Interviewer: What is the target, and where does the binder sit?

Designer: It is a CdiI immunity protein domain-containing protein from Nocardia, possibly one domain of it. The site spans helices and loops rich in acidic and aromatic side chains. Every structure and binding effect here is inferred by computation, not measured.

Interviewer: The target sequence is: MIYPRRGSAGRVARLANVARESWMQDWPIEVADPRRLGEFVELLNANKADWELSFWLLDLVLESAEGGLPERIEPLVDTLVAVWAATRAPGIAHRLEYWALPDACDPEEMFAVTPLVREVRRRIGHDT

The starting minibinder, 64 residues long, is: VRRGRAYQQMERLLRKYLPREERRRYISMSKAELEAAFDRITRKMPPRDARRFERFFRRYMDER

The two are predicted to dock like this:
């Protein structure tokens, strides 16, 4: 199963205290906040055993980091490796692949977070 | 249901430069409606990001 069950997005929006609304088709883009990145990472760590919550929290974290990379990326890399280890879910691998852009060669097409996500995928053996 | 990568990159640029009410309107637009709004949208962006928006827009227009 690649996508989490219905209702998991609402649960994450409540956990993270973000104002998800029905018009927001890609709601993590709309509610991401670089200033709250540390808070969102803590929520992801606290819920990493639940792959459906991790699915949305991973996107919320990476959208927030895309808006402003932290000075030190190693704690974020470690968190994402731990999420994979705790879930081993196809949906988590799918989100990591989205952010890694494994076929992109042009830096202008990459996300600011792409290098860190590629490092995560290297550590978990998904970079082939 | 999530949109494709090119549209999501456009969404990130919209999020950066446009107020919420305007973004709400654009997110529901068809390709034809977005094409008609293109100059209005990009006028609100610095030139570097307007060029990036145009690249993502052209990819989105080329998707089925």
């Amino acid at each position: 199963m690649i996508y989490p069950r219905r209702g998991s997005a609402g649960r994450v929006a409540r956990l993270a205290n973000v104002a998800r609304e029905s018009w927001m088709q890609d709601w993590p883009i709309e509610v991401a906040d670089p200033r709250r990145l540390g808070e969102f990472v803590e929520l992801l760590n606290a819920n990493k055993a639940d792959w459906e919550l991790s699915f949305w929290l991973l996107d919320l974290v990476l959208e927030s980091a895309e808006g402003g990379l932290p000075e030190r990326i190693e704690p974020l890399v470690d968190t994402l490796v731990a999420v994979w280890a705790a879930t081993r879910a196809p949906g988590i691998a799918h989100r990591l692949e989205y952010w890694a852009l494994p076929d992109a060669c042009d830096p202008e097409e990459m996300f600011a977070v792409t290098p860190l996500v590629r490092e995560v995928r290297r550590r978990i053996g998904h970079d082939t | 249901v999530r949109r494709g990568r090119a549209y999501q990159q456009m969404e990130r640029l919209l999020r950066k430069y446009l107020p919420r009410e305007e973004r709400r309107r654009y997110i529901s637009m068809s390709k034809a409606e977005l094409e008609a709004a293109f100059d209005r949208i990009t006028r609100k962006m610095p030139p570097r990001d307007a060029r990036r928006f145009e690249r993502f827009f052209r990819r989105y227009m080329d998707e089925r």

What does glutamine in place of the binder's Glu11 do?

Designer: Glu11, in helix 1, lies against the target's Ile29 and like-charged Asp26. With glutamine, the design is more likely to bind, by the model. Gln11 hydrogen-bonds to the target's Glu30 and Met24 backbone, and probably relieves charge repulsion. This becomes the parent sequence, which each step builds on and is compared with until something improves on it.

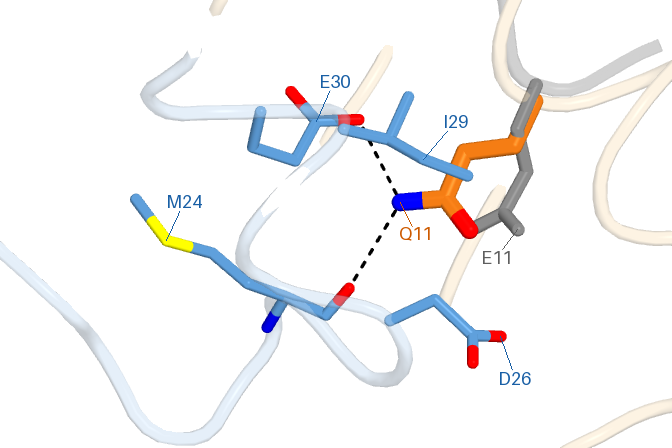
Glutamine (orange) in place of Glu11 (gray), with target Met24, Asp26, Ile29 and Glu30 (blue). Dashes in these pictures mark polar contacts in a single prediction; some don't hold up in repeat predictions, and the text doesn't count them.

Interviewer: What about lysine in place of Arg20, Arg24 and Arg55, with glutamate in place of Arg48?

Designer: In helix 2, Arg20 and Arg24 touch target Trp23, and Arg20 pairs with Glu21. In helix 4, Arg48 and Arg55 pair with target Glu108, Arg55 also with Glu109. Predicted binding is about unchanged. Glu48 loses contact, but the lysines keep similar packing and salt bridges, which may suffice.

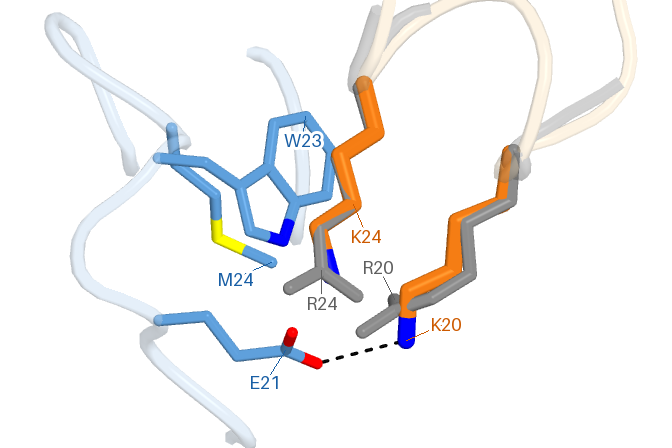
Lysine in place of Arg20 and Arg24, near target Glu21 and Trp23.

Interviewer: And lysine in place of Arg3, isoleucine in place of Arg15, leucine in place of Arg52 and glutamate in place of Phe56?

Designer: On the target, Arg3 touches Gln25, Arg52 touches Glu108 and Phe56 touches Glu109, while Arg15 hydrogen-bonds to the backbone of Ile29, Glu30 and Ala32. The model finds binding far less likely. Ile15 only packs, and Leu52 and Glu56 disengage. Lost hydrogen bonds and added negative charge could both contribute.

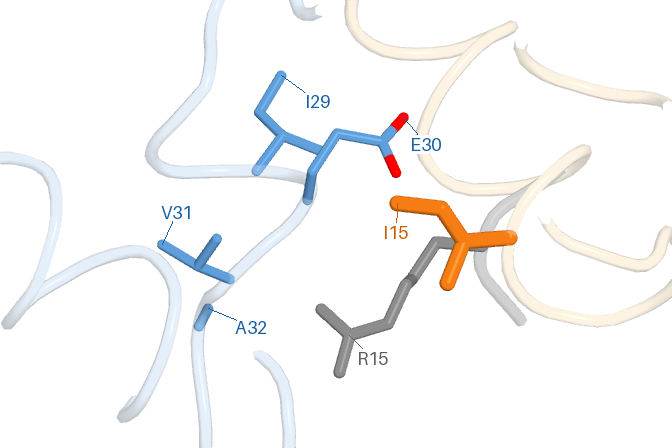
Isoleucine in place of Arg15, beside target Ile29, Glu30 and Ala32.

Interviewer: How does histidine in place of Arg2 fare?

Designer: Arg2, in the opening loop, sits near the target's like-charged Arg95. The variant is about as likely to bind, by the model. His2 only grazes target Gln25, apparently offering little.

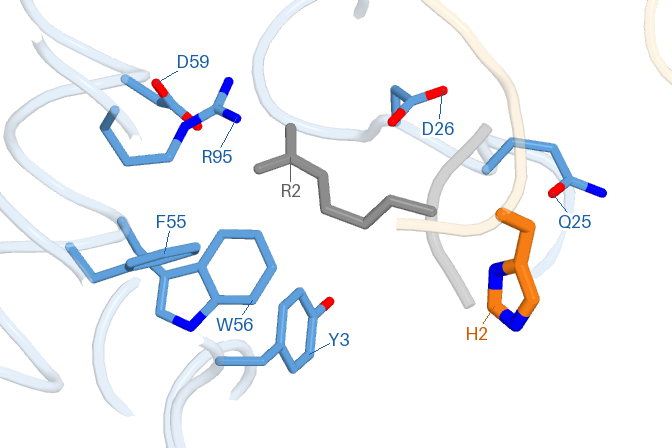
Histidine in place of Arg2, with target Gln25, Asp59 and Arg95.

Interviewer: Asparagine in place of Arg12?

Designer: From helix 1, Arg12 rests on the target's Ile29 and Phe111, forms a salt bridge with Glu63 and hydrogen-bonds to Tyr98. Modelled binding becomes far less likely. No reliable placement emerges; presumably short, neutral asparagine cannot supply that reach and charge.

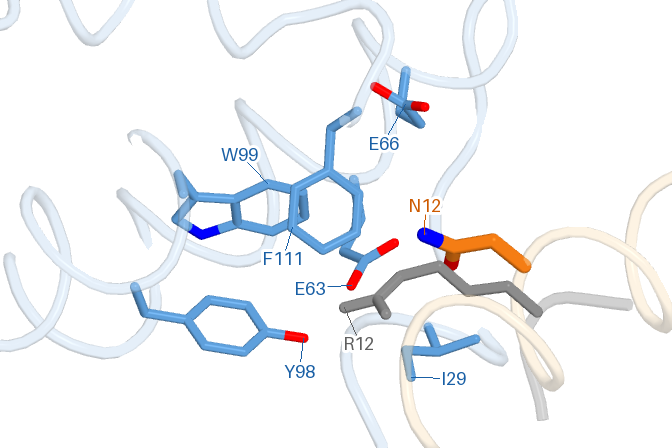
Asparagine in place of Arg12, among target Ile29, Glu63, Tyr98 and Phe111.

Interviewer: Take tyrosine in place of Arg2, methionine in place of Arg5, tryptophan in place of Arg24 and glutamate in place of Arg55.

Designer: Arg5 lies on the target's Tyr98 and Leu101 and pairs with Glu109; the others face its Arg95, Trp23, and Glu108 and Glu109, respectively. This design is predicted less likely to bind. Tyr2 packs broadly and hydrogen-bonds to target Asp59, and Met5 and Trp24 still pack, but salt bridges lost at binder positions 5 and 55 may outweigh that.

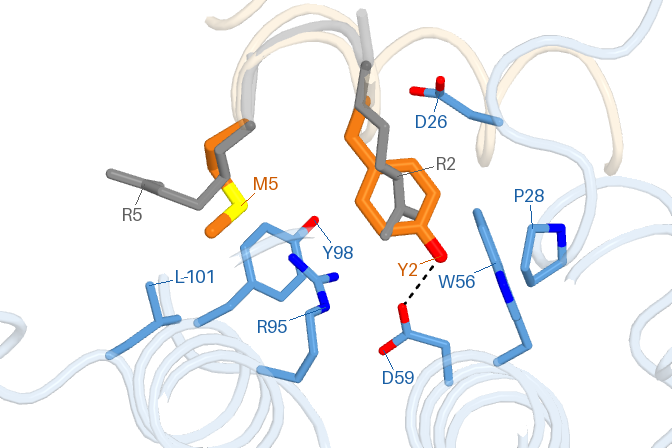
Tyrosine in place of Arg2 and methionine in place of Arg5, with target Asp59, Arg95, Tyr98 and Leu101.

Interviewer: What of glutamate in place of Arg48, alone?

Designer: Arg48 pairs with target Glu108. The modelled chance of binding holds steady. Glu48 makes no lasting contact, so that bridge looks dispensable.

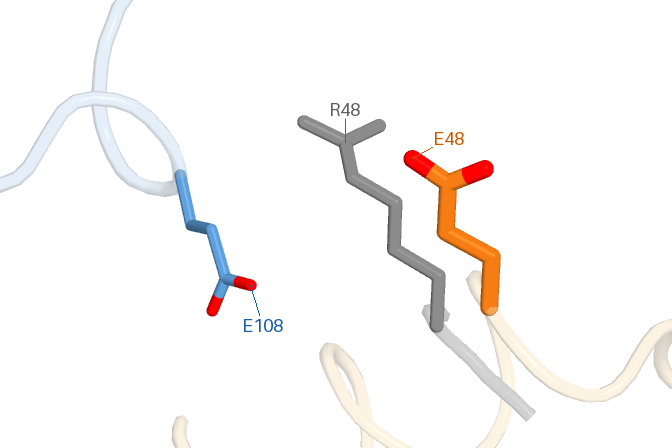
Glutamate in place of Arg48, with target Glu108.

Interviewer: Serine in place of Arg20?

Designer: Arg20 contacts the target's Glu21 and Trp23. By the model, binding is about equally likely. Serine drops the salt bridge and merely brushes Trp23, suggesting this position contributes little.

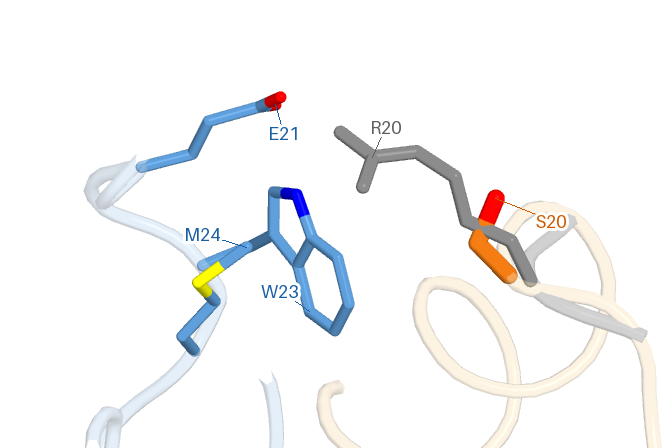
Serine in place of Arg20, near target Glu21 and Trp23.

Interviewer: And tyrosine in place of Arg12?

Designer: That arginine spans the target's Ile29, Glu63, Tyr98 and Phe111. The variant is far less likely to bind in the prediction, and its position is uncertain. Tyrosine, like asparagine, is uncharged, so bulk and a hydroxyl seem insufficient.

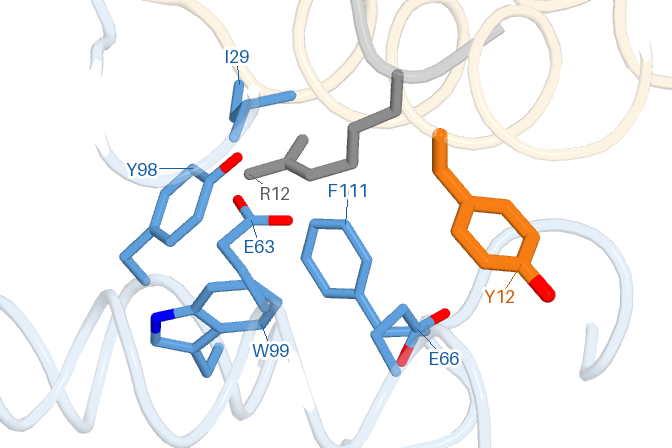
Tyrosine in place of Arg12, among target Glu63, Tyr98 and Phe111.

Interviewer: What happens with arginine in place of Gln8?

Designer: Gln8, in helix 1, hydrogen-bonds to the target's Asp26 and Tyr98 and touches Ile29. The computed likelihood of binding falls sharply. Arg8 gains salt bridges to target Asp26 and Glu63 but approaches Arg95, and binder Arg52 and Phe56 lose packing. Repulsion or crowding may cost more than the bridges return.

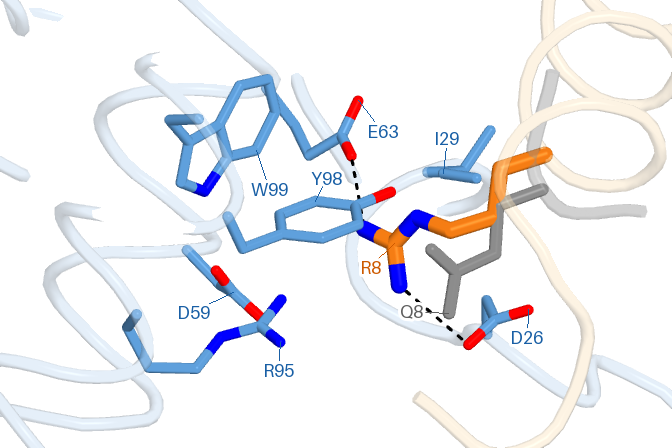
Arginine in place of Gln8, with target Asp26, Glu63, Arg95 and Tyr98.

Interviewer: Consider glutamine in place of Arg3, valine in place of Arg15 and Arg20, and methionine in place of Arg24.

Designer: These arginines meet the target's Gln25, the backbone around Glu30, and Glu21 and Trp23. The model rates binding less likely. Gln3 adds hydrogen bonds and target Trp23 stays covered, but Val15's side chain cannot bond to the backbone. That is a plausible cause, though this step does not isolate it.

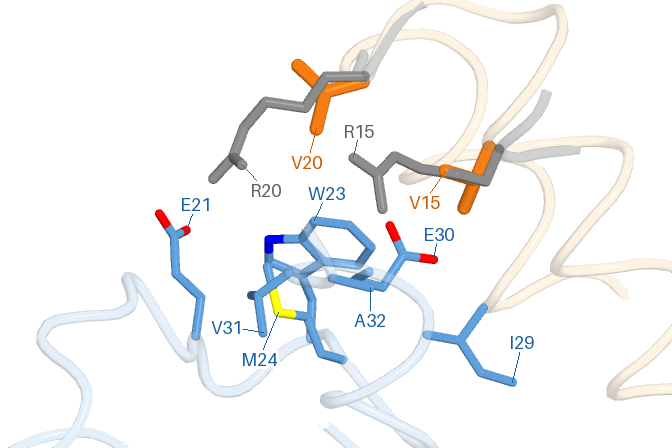
Valine in place of Arg15 and Arg20, with target Glu21, Trp23, Ile29 and Glu30.

Interviewer: Tyrosine in place of Gln11, lysine in place of Arg12, glutamate in place of Arg23 and arginine in place of Ile27?

Designer: Gln11 and Arg23 engage target Glu30, Arg12 pairs with target Glu63, and Ile27 touches target Trp23 and Gln25. Binding is far less likely, by the model. Without a dependable structure, contacts cannot explain it, though losing Arg12 and pointing an acid toward Glu30 are both suspects.

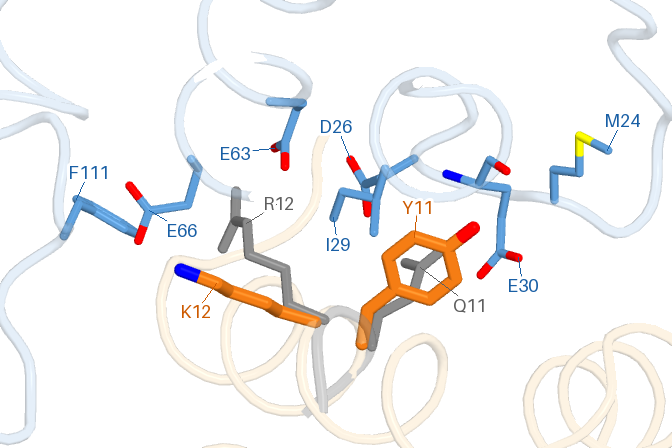
Lysine in place of Arg12 and tyrosine in place of Gln11, overlaid on the parent's pose near target Ile29, Glu30 and Glu63.

Interviewer: How about leucine in place of Arg55?

Designer: Arg55 bridges to the target's Glu108 and Glu109. The prediction hardly moves. Leucine just skims target Asp106 and Glu108, while binder Arg59 gains packing on Glu109, perhaps compensating.

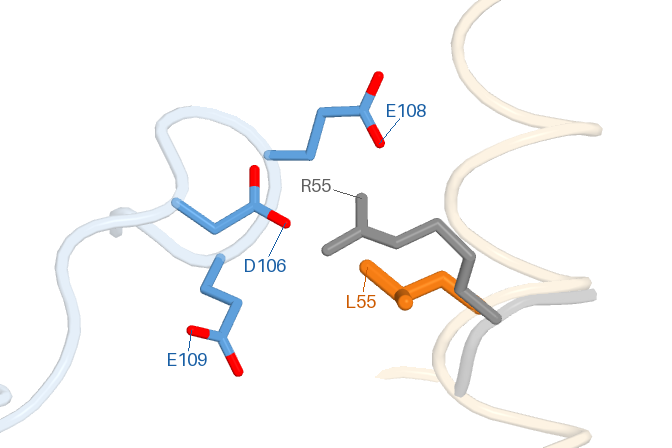
Leucine in place of Arg55, near target Asp106, Glu108 and Glu109.

Interviewer: And lysine in place of Arg15 and Arg55, with glutamate in place of Arg24 and Arg59?

Designer: On the target, Arg15 holds the backbone around Glu30, Arg24 touches Trp23, and Arg55 and Arg59 both pair with Glu109. The design is computed to be about as likely to bind. Glu59 disengages, but Lys55 still pairs and Glu24 still packs. Lys15 keeps the backbone hydrogen bonds, suggesting a long, positive donor is enough there.

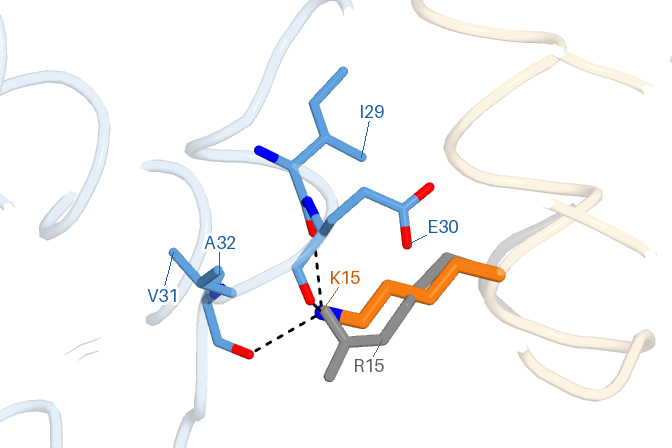
Lysine in place of Arg15, beside target Ile29, Glu30 and Ala32.

Interviewer: What about phenylalanine in place of Gln9, asparagine in place of Gln11 and Arg52, and glutamine in place of Arg48?

Designer: Gln9 hydrogen-bonds to the target's Glu109 backbone, Gln11 to its Met24 and Glu30, and both arginines contact its Glu108. This step makes modelled binding far less likely. Asn52 still bonds to Glu108 and Gln48 grazes it, while Phe9 and the shorter Asn11 only pack. Their lost hydrogen bonds may be responsible.

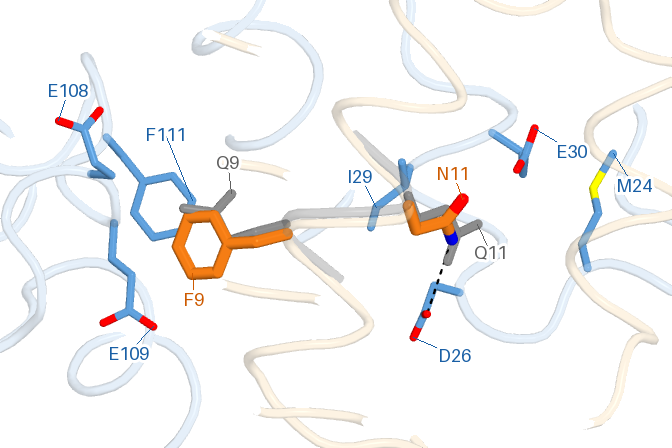
Asparagine in place of Gln11 and phenylalanine in place of Gln9, with target Ile29, Glu30, Glu109 and Phe111.

Interviewer: Lysine in place of Arg3, tryptophan in place of Gln8, histidine in place of Gln9 and isoleucine in place of Arg15?

Designer: Arg3 touches target Gln25; the others hydrogen-bond to target Asp26, Tyr98 and backbone groups. The model makes this variant far less likely to bind and cannot place it reliably. Tryptophan might crowd binder position 8, as arginine may, but no single replacement can be blamed.

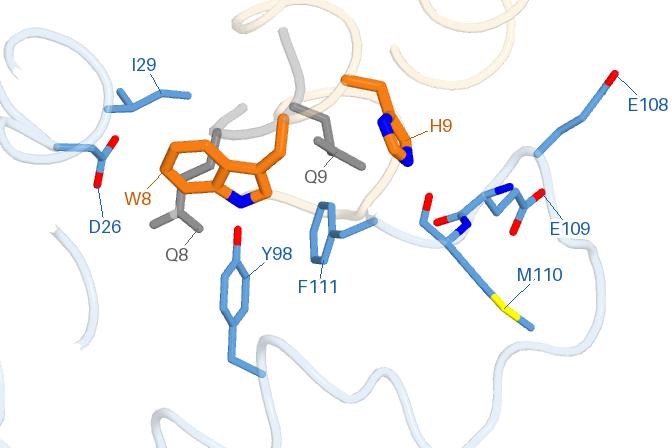
Tryptophan in place of Gln8 and histidine in place of Gln9, with target Asp26, Tyr98 and Glu109.

Interviewer: What does lysine in place of Arg23 do?

Designer: Arg23, in helix 2, pairs with target Glu30. Binding is predicted less likely. Lysine keeps the bridge, but binder Gln11 loses its hydrogen bonds to target Met24 and Glu30, so arginine may support the neighboring network.

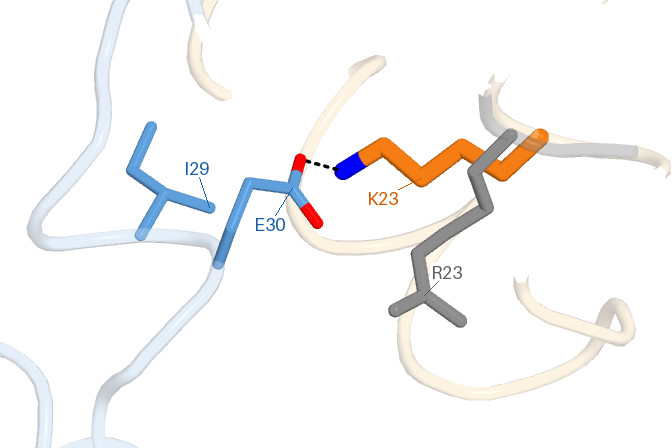
Lysine in place of Arg23, near target Ile29 and Glu30.

Interviewer: And proline in place of Arg2, lysine in place of Arg15, glutamate in place of Arg24 and leucine in place of Ile27?

Designer: Arg2 sits near target Arg95, Arg15 holds the target backbone, and Arg24 and Ile27 touch target Trp23. This design is more likely to bind, by the model, and becomes the parent sequence. Pro2 nestles against the target's Tyr3, Phe55 and Arg95, binder Arg3 gains hydrogen bonds to target Gln25 and Asp26, and Leu27's backbone bonds to Gln25. Lys15 and Glu24 preserve earlier contacts. Less repulsion and a better-seated loop could explain the gain, but the credit belongs to the set.

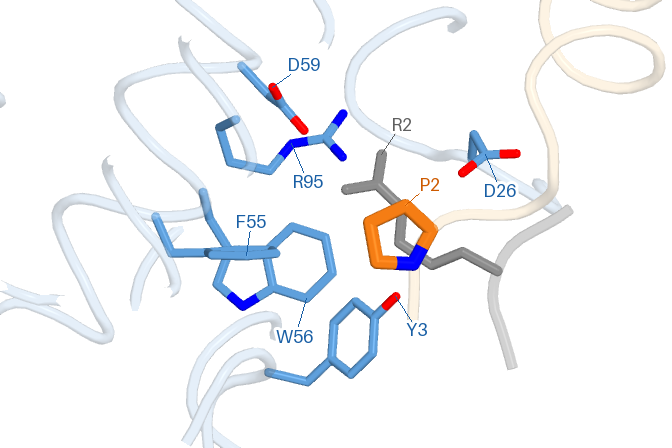
Proline in place of Arg2, with target Tyr3, Phe55 and Arg95.

Interviewer: Tyrosine in place of Phe56?

Designer: Phe56, in helix 4, rests on target Glu109. The model judges binding less likely. Tyr56 makes only glancing contact, and binder Arg52 loses its bridge to Glu109, although binder Arg59 gains one. The hydroxyl may disturb the fit, and the replacement is not kept.

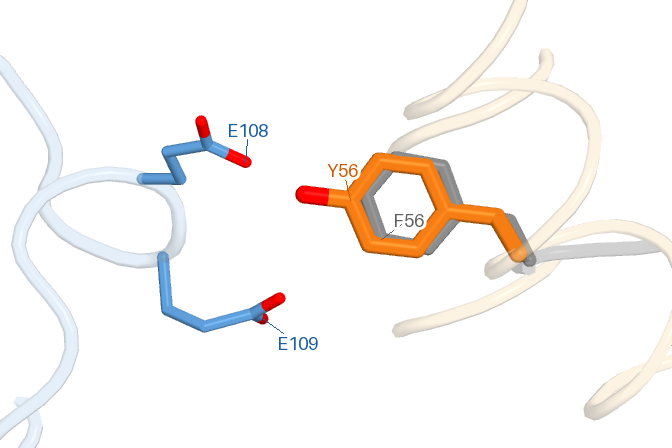
Tyrosine in place of Phe56, near target Glu108 and Glu109.

Interviewer: Which design is best overall?

Designer: The one carrying Pro2, Gln11, Lys15, Glu24 and Leu27. By the model, it is far more likely to bind than the start, with a confidently predicted interface. Its sequence is: VPRGRAYQQMQRLLKKYLPREERERYLSMSKAELEAAFDRITRKMPPRDARRFERFFRRYMDER

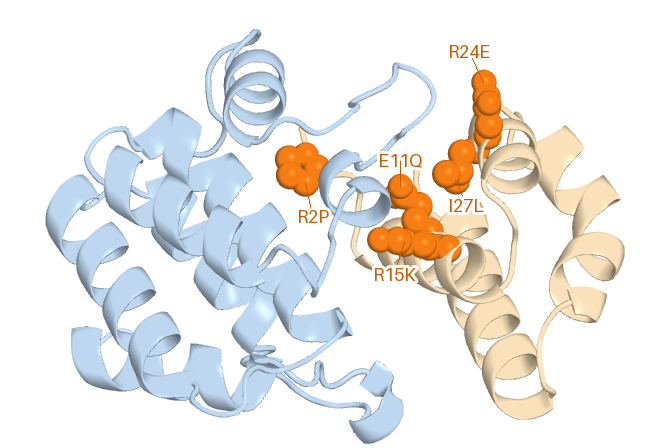
The final complex, with the target pale blue, the binder pale orange and side chains changed from the start as orange spheres.

Interviewer: So what does this target want from a binder?

Designer: The predictions favor an interface carried by helix 1. That means arginine at binder position 12, reaching target Glu63 and Tyr98; glutamine at 8 and 11, hydrogen-bonding around target Asp26; and lysine or arginine at 15, donating to the target backbone. Arginine at 23 and phenylalanine at 56 support this, and proline at 2 and leucine at 27 are favored within their combination. Binder positions 20, 24, 48 and 55 look tolerant.

The predictions disfavor replacing Arg12, arginine at 8 and an acid at 11, and probably also other bulky residues at 8 and branched hydrophobic ones at 15. Although the site is acidic, well-placed hydrogen bonds appear to matter more than extra positive charge.